# A nanobody against a RelE/ParE family toxin

The target was a type II toxin-antitoxin system RelE/ParE family toxin from Chitinophagaceae.

Target sequence: MEKEIVWTKQAEADFWDIVTYLKECWPPEVLTRFEKALLVKTQLLQKQPSIGFKSHKHSRFRKTFVTKYYAIIYTVKKEQLVILRVVHVRMK

Starting nanobody, numbered sequentially along the chain: QVQLVESGGGLVQAGGSLRLSCAASGRGFVIRRMGWFRQAPGKEREFVAVVNPVISRTDYAHSVKGRFTISRDNAKNTVYLQMNSLKPEDTAVYYCAVKVADEGGTASDYWGQGTQVTVSS

Co-folded model of the target and the binder:
């Protein structure tokens, strides 16, 4: 049974910040690829909410990659999948 | 190219309900917004409702809040407008509209041909 996708206000703000950054700093197709990847991942999570990685110590939060540069942080509730953040993945 | 197919219009008595649908077909695009506008005779086209499918955000014109509900079927690239408690003032041609981006990032707007909704007293 598919869960309802719900975005927190912070997750929506994260999304728009990323959109602004990608529009300002990258060719237009980069934004389109990010949007496509995000849509595909959220649709997959509706069907398979457990595919994200879970912290072994801390929380009921899960994290899954959207692209190699971005991930979503989400939690799974009885009727909903709640997207909490969209974050940049930094590599050192 | 995006092709839009609208359906669900018709004649209904005041207080009644109708459900409009708009299916977007084609390949090589991301839909950024899908929604509905309407145009009554002698009036300018006005916004009714929109959804951003990526983040599932919906917005409505004040005149339809609480009576109309926009929804989307992710698998079918289809948007629906459930119209309840219809009033004669809702009589108009209803147009589906989509804003898309292709794989190269080019944004385009597409409009349906419109479907007539007539609400009689």
């Amino acid at each position: 049974m598919e869960k309802e996708i719900v975005w927190t206000k912070q997750a929506e703000a994260d999304f728009w910040d990323i959109v602004t950054y990608l529009k300002e700093c990258w060719p237009p197709e980069v934004l389109t690829r990010f949007e496509k990847a995000l849509l595909v991942k959220t649709q997959l999570l509706q069907k398979q909410p457990s595919i994200g990685f879970k912290s072994h110590k801390h929380s009921r939060f899960r994290k899954t990659f959207v692209t190699k540069y971005y991930a979503i942080i989400y939690t799974v509730k009885k009727e909903q999948l709640v997207i909490l953040r969209v974050v940049h993945v930094r590599m050192k | 190219q995006v092709q839009l197919v609208e359906s669900g219009g018709g004649l209904v008595q005041a207080g009644g309900s109708l459900r409009l649908s708009c299916a977007a077909s084609g390949r090589g695009f991301v839909i950024r917004r899908m929604g509905w506008f309407r145009q009554a005779p002698g009036k300018e086209r006005e916004f009714v409702a929109v959804v951003n499918p990526v983040i599932s955000r919906t917005d409505y014109a004040h005149s339809v809040k609480g009576r109309f509900t926009i929804s989307r079927d992710n698998a079918k690239n289809t948007v629906y407008l459930q119209m309840n408690s219809l009033k004669p003032e809702d009589t108009a041609v209803y147009y589906c509209a989509v804003k898309v981006a292709d794989e190269g990032g080019t944004a385009s707007d597409y409009w349906g041909q419109g479907t007539q909704v007539t609400v009689s007293s």

All structures and outcomes here were computed by a model, not measured in an assay.

## CDR2, CDR1 and their neighbors on the toxin

The first variant had isoleucine in place of the binder's Val54, in CDR2, and it ranked higher than the starting design. Valine had rested against the toxin's Phe15 and Leu38. Isoleucine, one carbon larger, kept both and also reached Glu35, probably filling this largely hydrophobic site better, although binder Val30 lost touch with toxin Lys36. The substitution was carried forward.

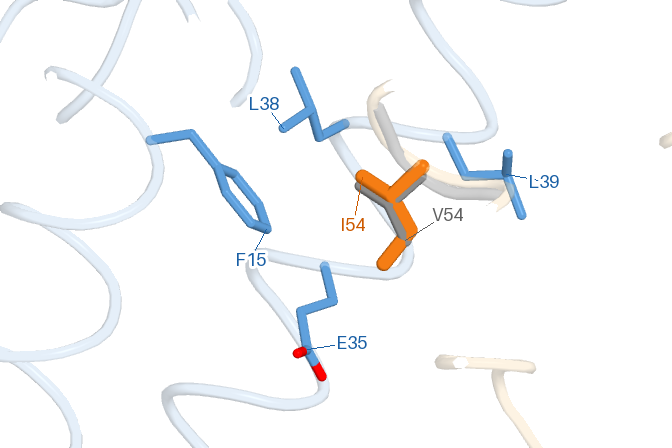
Isoleucine in place of Val54, with the old side chain gray, the new one orange, and toxin Phe15, Glu35, Leu38 and Leu39 blue. In every panel, a dashed line is a polar contact in that particular model; the text counts only contacts that most of the models share.

Methionine in place of Ile55 in CDR2, together with histidine in place of Gly104 in CDR3, ranked lower than the best design so far. Methionine met the same toxin residues as isoleucine (Trp7, Glu12, Phe15 and Trp16), and histidine, like glycine, only grazed Pro28 and Glu29. Binder Arg57 even gained contact with Glu12, so the contacts did not explain the decline.

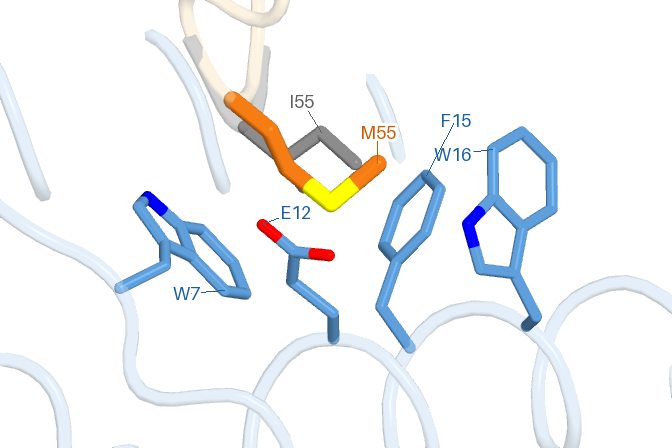
Methionine in place of Ile55, beside toxin Trp7, Glu12, Phe15 and Trp16.

With isoleucine in place of Val30 in CDR1 and proline in place of Arg57 in CDR2, the design ranked far worse. Valine had lain against toxin Glu35, while arginine had scarcely reached Glu12. The model could not place this variant reliably, so there were no new contacts to compare.

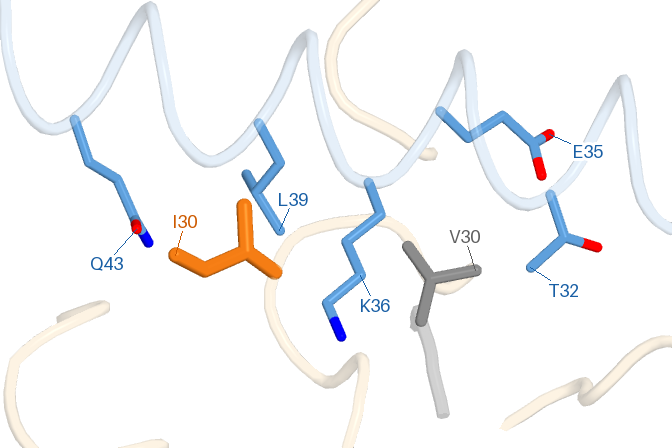
Isoleucine in place of Val30, overlaid on the earlier pose, with toxin Thr32, Glu35, Lys36, Leu39 and Gln43.

Isoleucine in place of Val30, on its own, was also predicted to be strongly deleterious. Again no dependable binding arrangement emerged, so the proline was not needed for the collapse. At this stage, the spot beside toxin Glu35 may have had little room for an extra carbon.

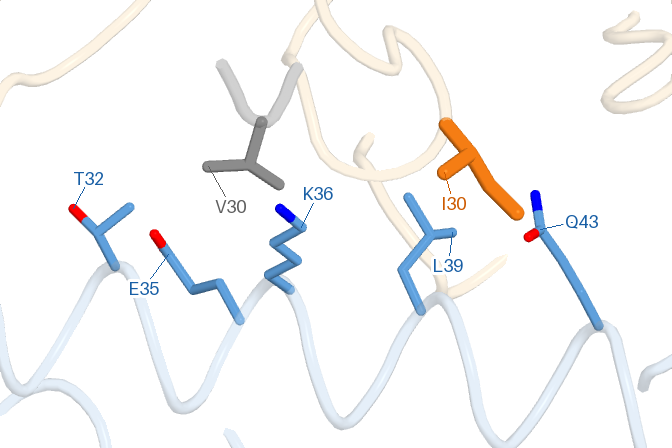
Isoleucine in place of Val30, superposed on the earlier pose near toxin Thr32, Glu35, Lys36 and Leu39.

## CDR3 near Thr32, and CDR2 near the tryptophans

Asparagine in place of Asp102, in CDR3, was predicted to be neutral and was not kept. Aspartate had only brushed toxin Thr32, whereas asparagine formed a hydrogen bond to it involving the backbone. Neither that bond nor the loss of a negative charge seemed to count for much.

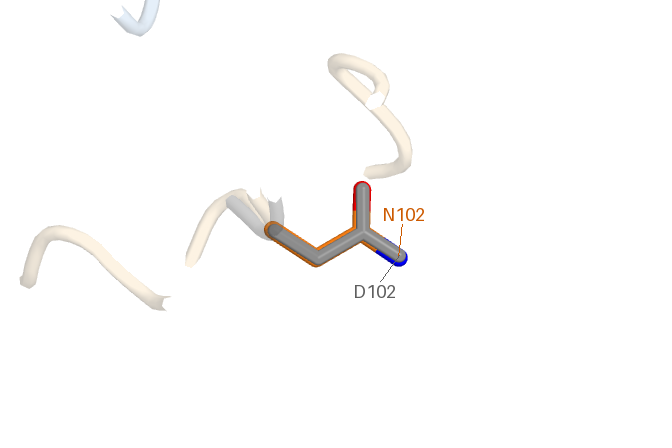
Asparagine in place of Asp102, with no toxin residue near enough to be drawn.

A variant with phenylalanine in place of Ile55 and arginine in place of Gly104 was much less likely to bind, by the model. Phenylalanine retained isoleucine's four toxin neighbors, and arginine remained at the fringe by Pro28 and Glu29. Contacts were even added, from binder Val30 to Thr32 and Lys36 and from the Ile54 backbone to Trp7. A rigid ring might fit poorly among the toxin's aromatic side chains, but the arginine could equally have been responsible.

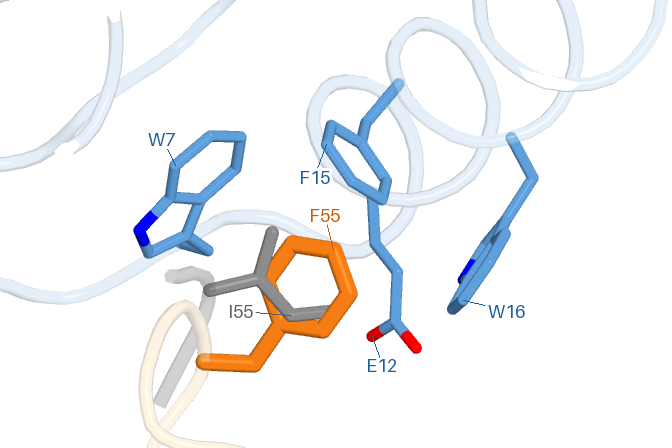
Phenylalanine in place of Ile55, among toxin Trp7, Glu12, Phe15 and Trp16.

Threonine in place of Asp102, paired with asparagine in place of Gly104, left the ranking about level. Threonine gained a backbone hydrogen bond to toxin Thr32, residue 104 still hardly met Pro28 and Glu29, and binder Val30 regained Lys36. These peripheral CDR3 positions appeared to tolerate small polar residues without profiting from them, and neither substitution was retained.

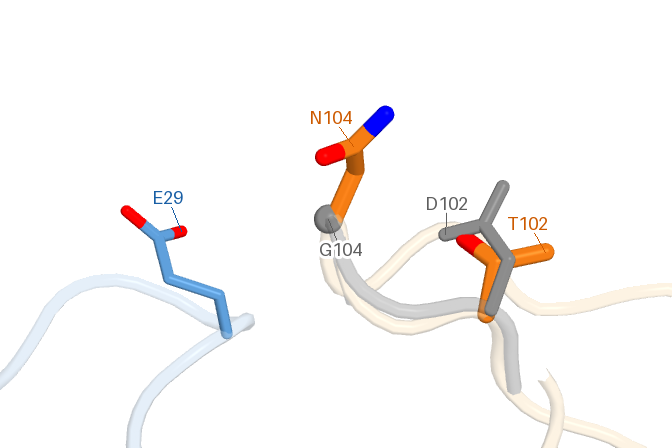
Threonine in place of Asp102 and asparagine in place of Gly104, near toxin Glu29.

## The surface around Glu35 and Leu39

Leucine in place of the binder's Arg32 in CDR1, with isoleucine in place of Pro53 in CDR2, ranked better, and the pair became part of the best design so far. Leucine kept arginine's packing against toxin Glu35 but could not keep its salt bridge. The binder shifted, however, and its own Arg33 took over that pairing. Isoleucine settled against toxin Leu39, which proline had hardly reached, while binder Val30 moved from Glu35 to Lys36 and Leu39. Covering a hydrophobic leucine while still satisfying the glutamate plausibly explained the gain, though neither substitution was tested alone.

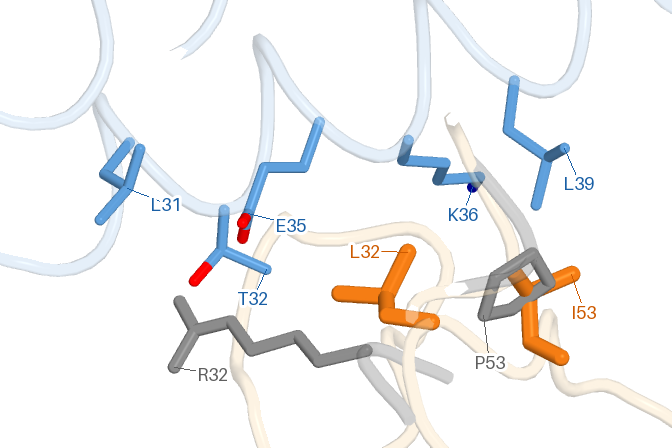
Leucine in place of Arg32 and isoleucine in place of Pro53, with toxin Leu31, Thr32, Glu35, Lys36 and Leu39.

Restoring valine in place of Ile54 now made little difference to the ranking. Valine held on to toxin Phe15, Glu35 and Leu38 but gave up Leu39, and binder Arg57 gained a hydrogen bond to the backbone of Trp7. With Ile53 covering Leu39, the extra carbon may have mattered less than before. Ile54 stayed.

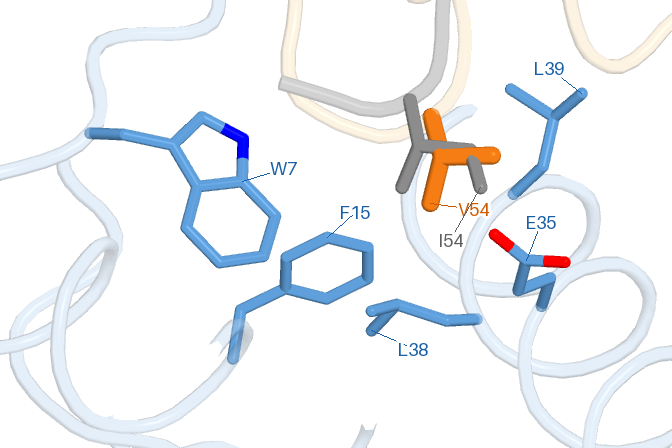
Valine in place of Ile54, beside toxin Trp7, Phe15, Glu35, Leu38 and Leu39.

Leucine in place of Ile55, combined with glutamine in place of Thr106 in CDR3, ranked about the same and was not adopted. Leucine kept toxin Trp7, Phe15 and Trp16 and added Glu12, while binder Ile54 gained packing and a backbone hydrogen bond with Trp7. Glutamine merely skimmed Glu29 and Thr32, much as threonine had skimmed Thr32. The aromatic patch apparently accepted either branched isomer.

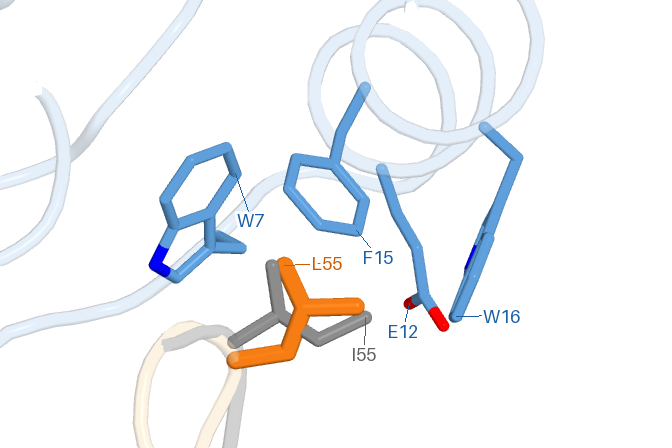
Leucine in place of Ile55, against toxin Trp7, Glu12, Phe15 and Trp16.

## CDR3 and the toxin's Arg33 and Lys36

The design with tryptophan in place of Glu103 and aspartate in place of Gly105, both in CDR3, was expected to be a stronger binder. Glutamate's salt bridge to toxin Lys36 gave way to a backbone hydrogen bond from residue 103, and binder Gly104 lost its hydrogen bond to toxin Arg33. Where Gly105 had made only glancing contacts, aspartate lay against that arginine and formed salt bridges with both it and Lys36. The negative charge thus moved to a spot where it could serve neighboring positive charges on one helix. Both substitutions were carried forward.

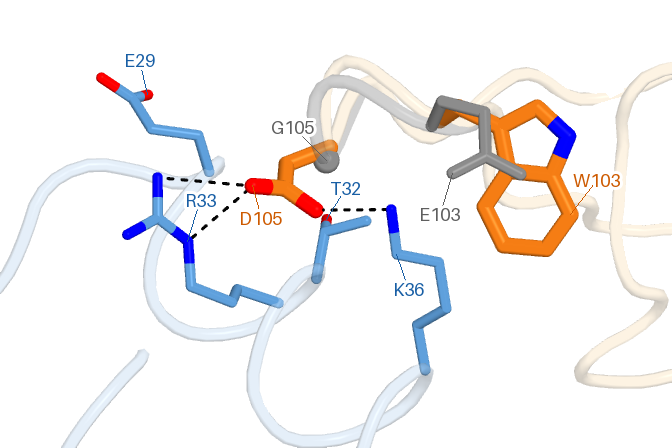
Tryptophan in place of Glu103 and aspartate in place of Gly105, with toxin Glu29, Thr32, Arg33 and Lys36.

Valine in place of Ile54 and tyrosine in place of Gly104 were together predicted to be neutral. Valine kept toxin Phe15 and Leu38 but lost Glu35. Tyrosine found no lasting partner, where glycine had been marginally near Lys36, and binder Trp103 lost its hydrogen bond to that lysine. These contacts seemed dispensable, and the best design so far stood.

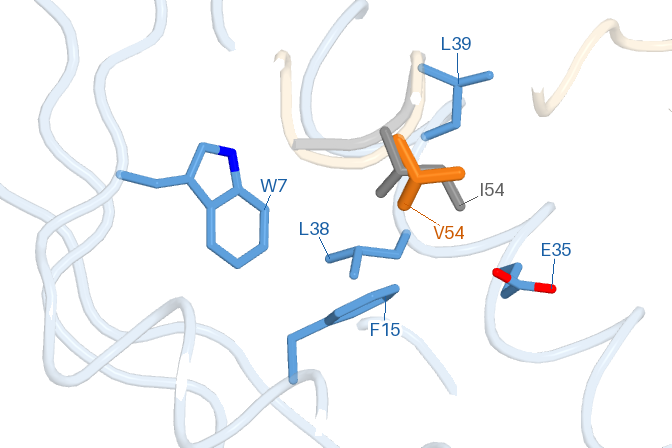
Valine in place of Ile54, near toxin Trp7, Phe15, Glu35, Leu38 and Leu39.

Isoleucine in place of Val30, along with glycine in place of Asp105, ranked lower. This time isoleucine sat against toxin Lys36 and Leu39 just as valine did, so its earlier disruption seemed to depend on context. Glycine, having no side chain, forfeited the salt bridges to toxin Arg33 and Lys36, which was the likelier cause.

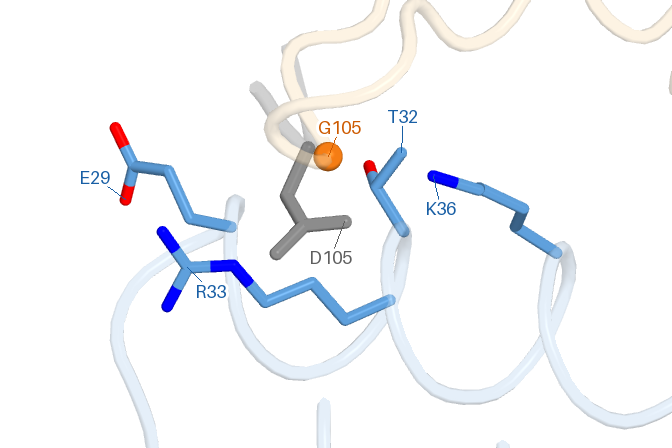
Glycine in place of Asp105, facing toxin Glu29, Thr32, Arg33 and Lys36.

Aspartate in place of Trp103 ranked neither higher nor lower, and tryptophan was retained. The backbone hydrogen bond to toxin Lys36 dwindled to a faint contact, and the new acid formed no salt bridge. Since so different a side chain served equally well, the earlier gain probably owed more to Asp105 than to the indole ring.

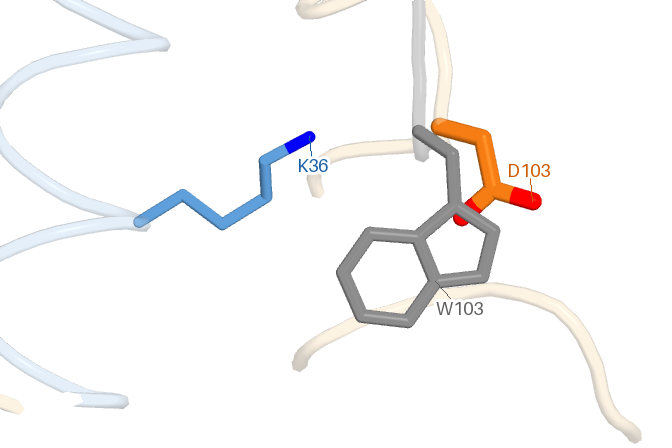
Aspartate in place of Trp103, beside toxin Lys36.

## Charged and nonpolar contacts along the Glu35 helix

Histidine in place of the binder's Arg33 in CDR1, with glutamate in place of Gly104, was predicted to be deleterious. Arginine had formed a salt bridge with toxin Glu35, which the shorter, mostly uncharged histidine scarcely reached. Glutamate made no stable contact, and binder Trp103 lost its hydrogen bond to Lys36. That bond had been lost before without penalty, which pointed to the broken salt bridge, though glutamate's share was not isolated.

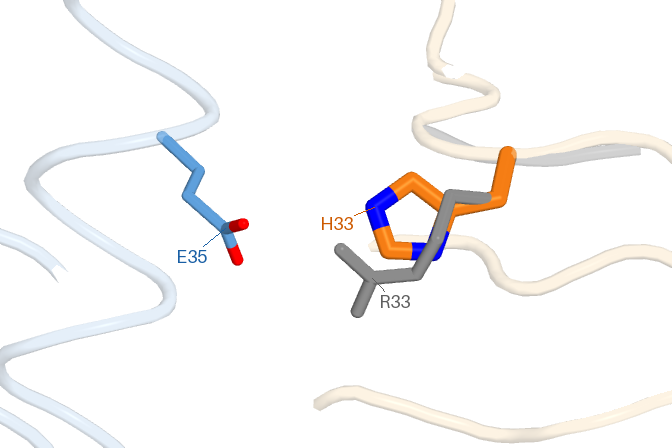
Histidine in place of the binder's Arg33, opposite toxin Glu35.

Glutamate in place of Asp105 ranked far worse, despite conserving the charge. It preserved the packing and salt bridge with toxin Arg33 but lost the bridge to Lys36, and the hydrogen bond from binder Trp103 to that lysine also went. The extra methylene probably put the carboxylate out of position to engage both basic residues, although the contacts did not fully account for so large a drop.

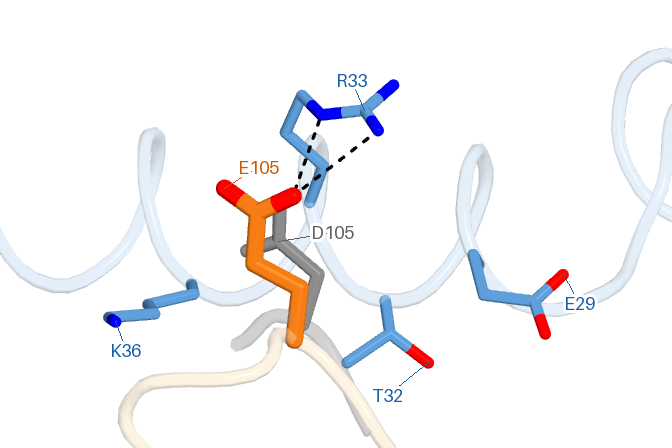
Glutamate in place of Asp105, with toxin Glu29, Thr32, Arg33 and Lys36.

With valine in place of Ile54 and glycine in place of Asp105, the design was expected to be a weaker binder. Valine again lost toxin Glu35, and glycine gave up both salt bridges, only brushing Glu29, Thr32 and Arg33. Because valine had been tolerated in the recent variants, the missing aspartate was the probable cause.

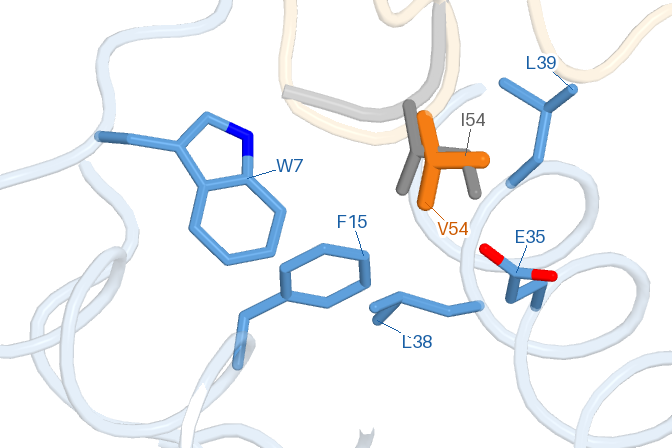
Valine in place of Ile54, alongside toxin Trp7, Phe15, Glu35, Leu38 and Leu39.

## The whole interface

The best design overall carried Leu32, Ile53, Ile54, Trp103 and Asp105. It ranked far higher than the starting nanobody, and its interface was predicted with confidence.

Final sequence: QVQLVESGGGLVQAGGSLRLSCAASGRGFVILRMGWFRQAPGKEREFVAVVNIIISRTDYAHSVKGRFTISRDNAKNTVYLQMNSLKPEDTAVYYCAVKVADWGDTASDYWGQGTQVTVSS

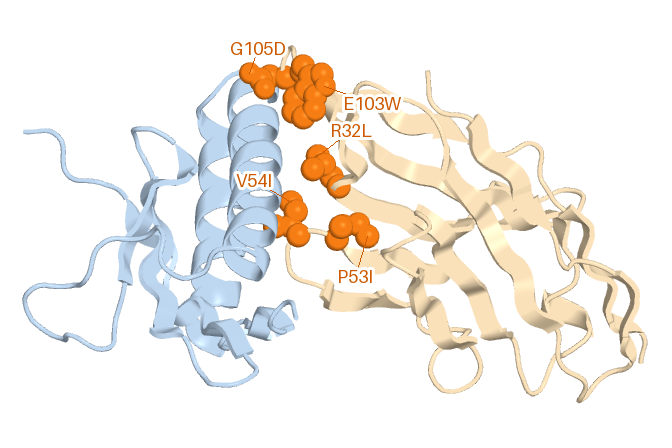
The final complex, with the toxin pale blue, the binder pale orange, and side chains that differ from the start as orange spheres.

The predictions favored a binder that combined nonpolar packing with well-placed charges. In CDR2, branched aliphatic residues suited the hydrophobic surface: Ile53 on toxin Leu39, isoleucine or (after the binder shifted) valine at 54 on Phe15 and Leu38, and isoleucine or leucine at 55 on Trp7, Phe15 and Trp16. In CDR1, Val30 lay against toxin Lys36 and Leu39, while Leu32 packed against Glu35 and the binder's Arg33 supplied its countercharge. In CDR3, the clearest preference was for the short acid Asp105, bridging the toxin's Arg33 and Lys36.

The predictions disfavored lengthening or removing that aspartate and, in the early pose, enlarging Val30. Methionine or phenylalanine at 55 and histidine at 33 also looked best avoided, though each was tested only alongside a substitution at 104. Binder positions 102, 103 and 106 appeared tolerant, and no variant with a side chain added at 104 ranked higher.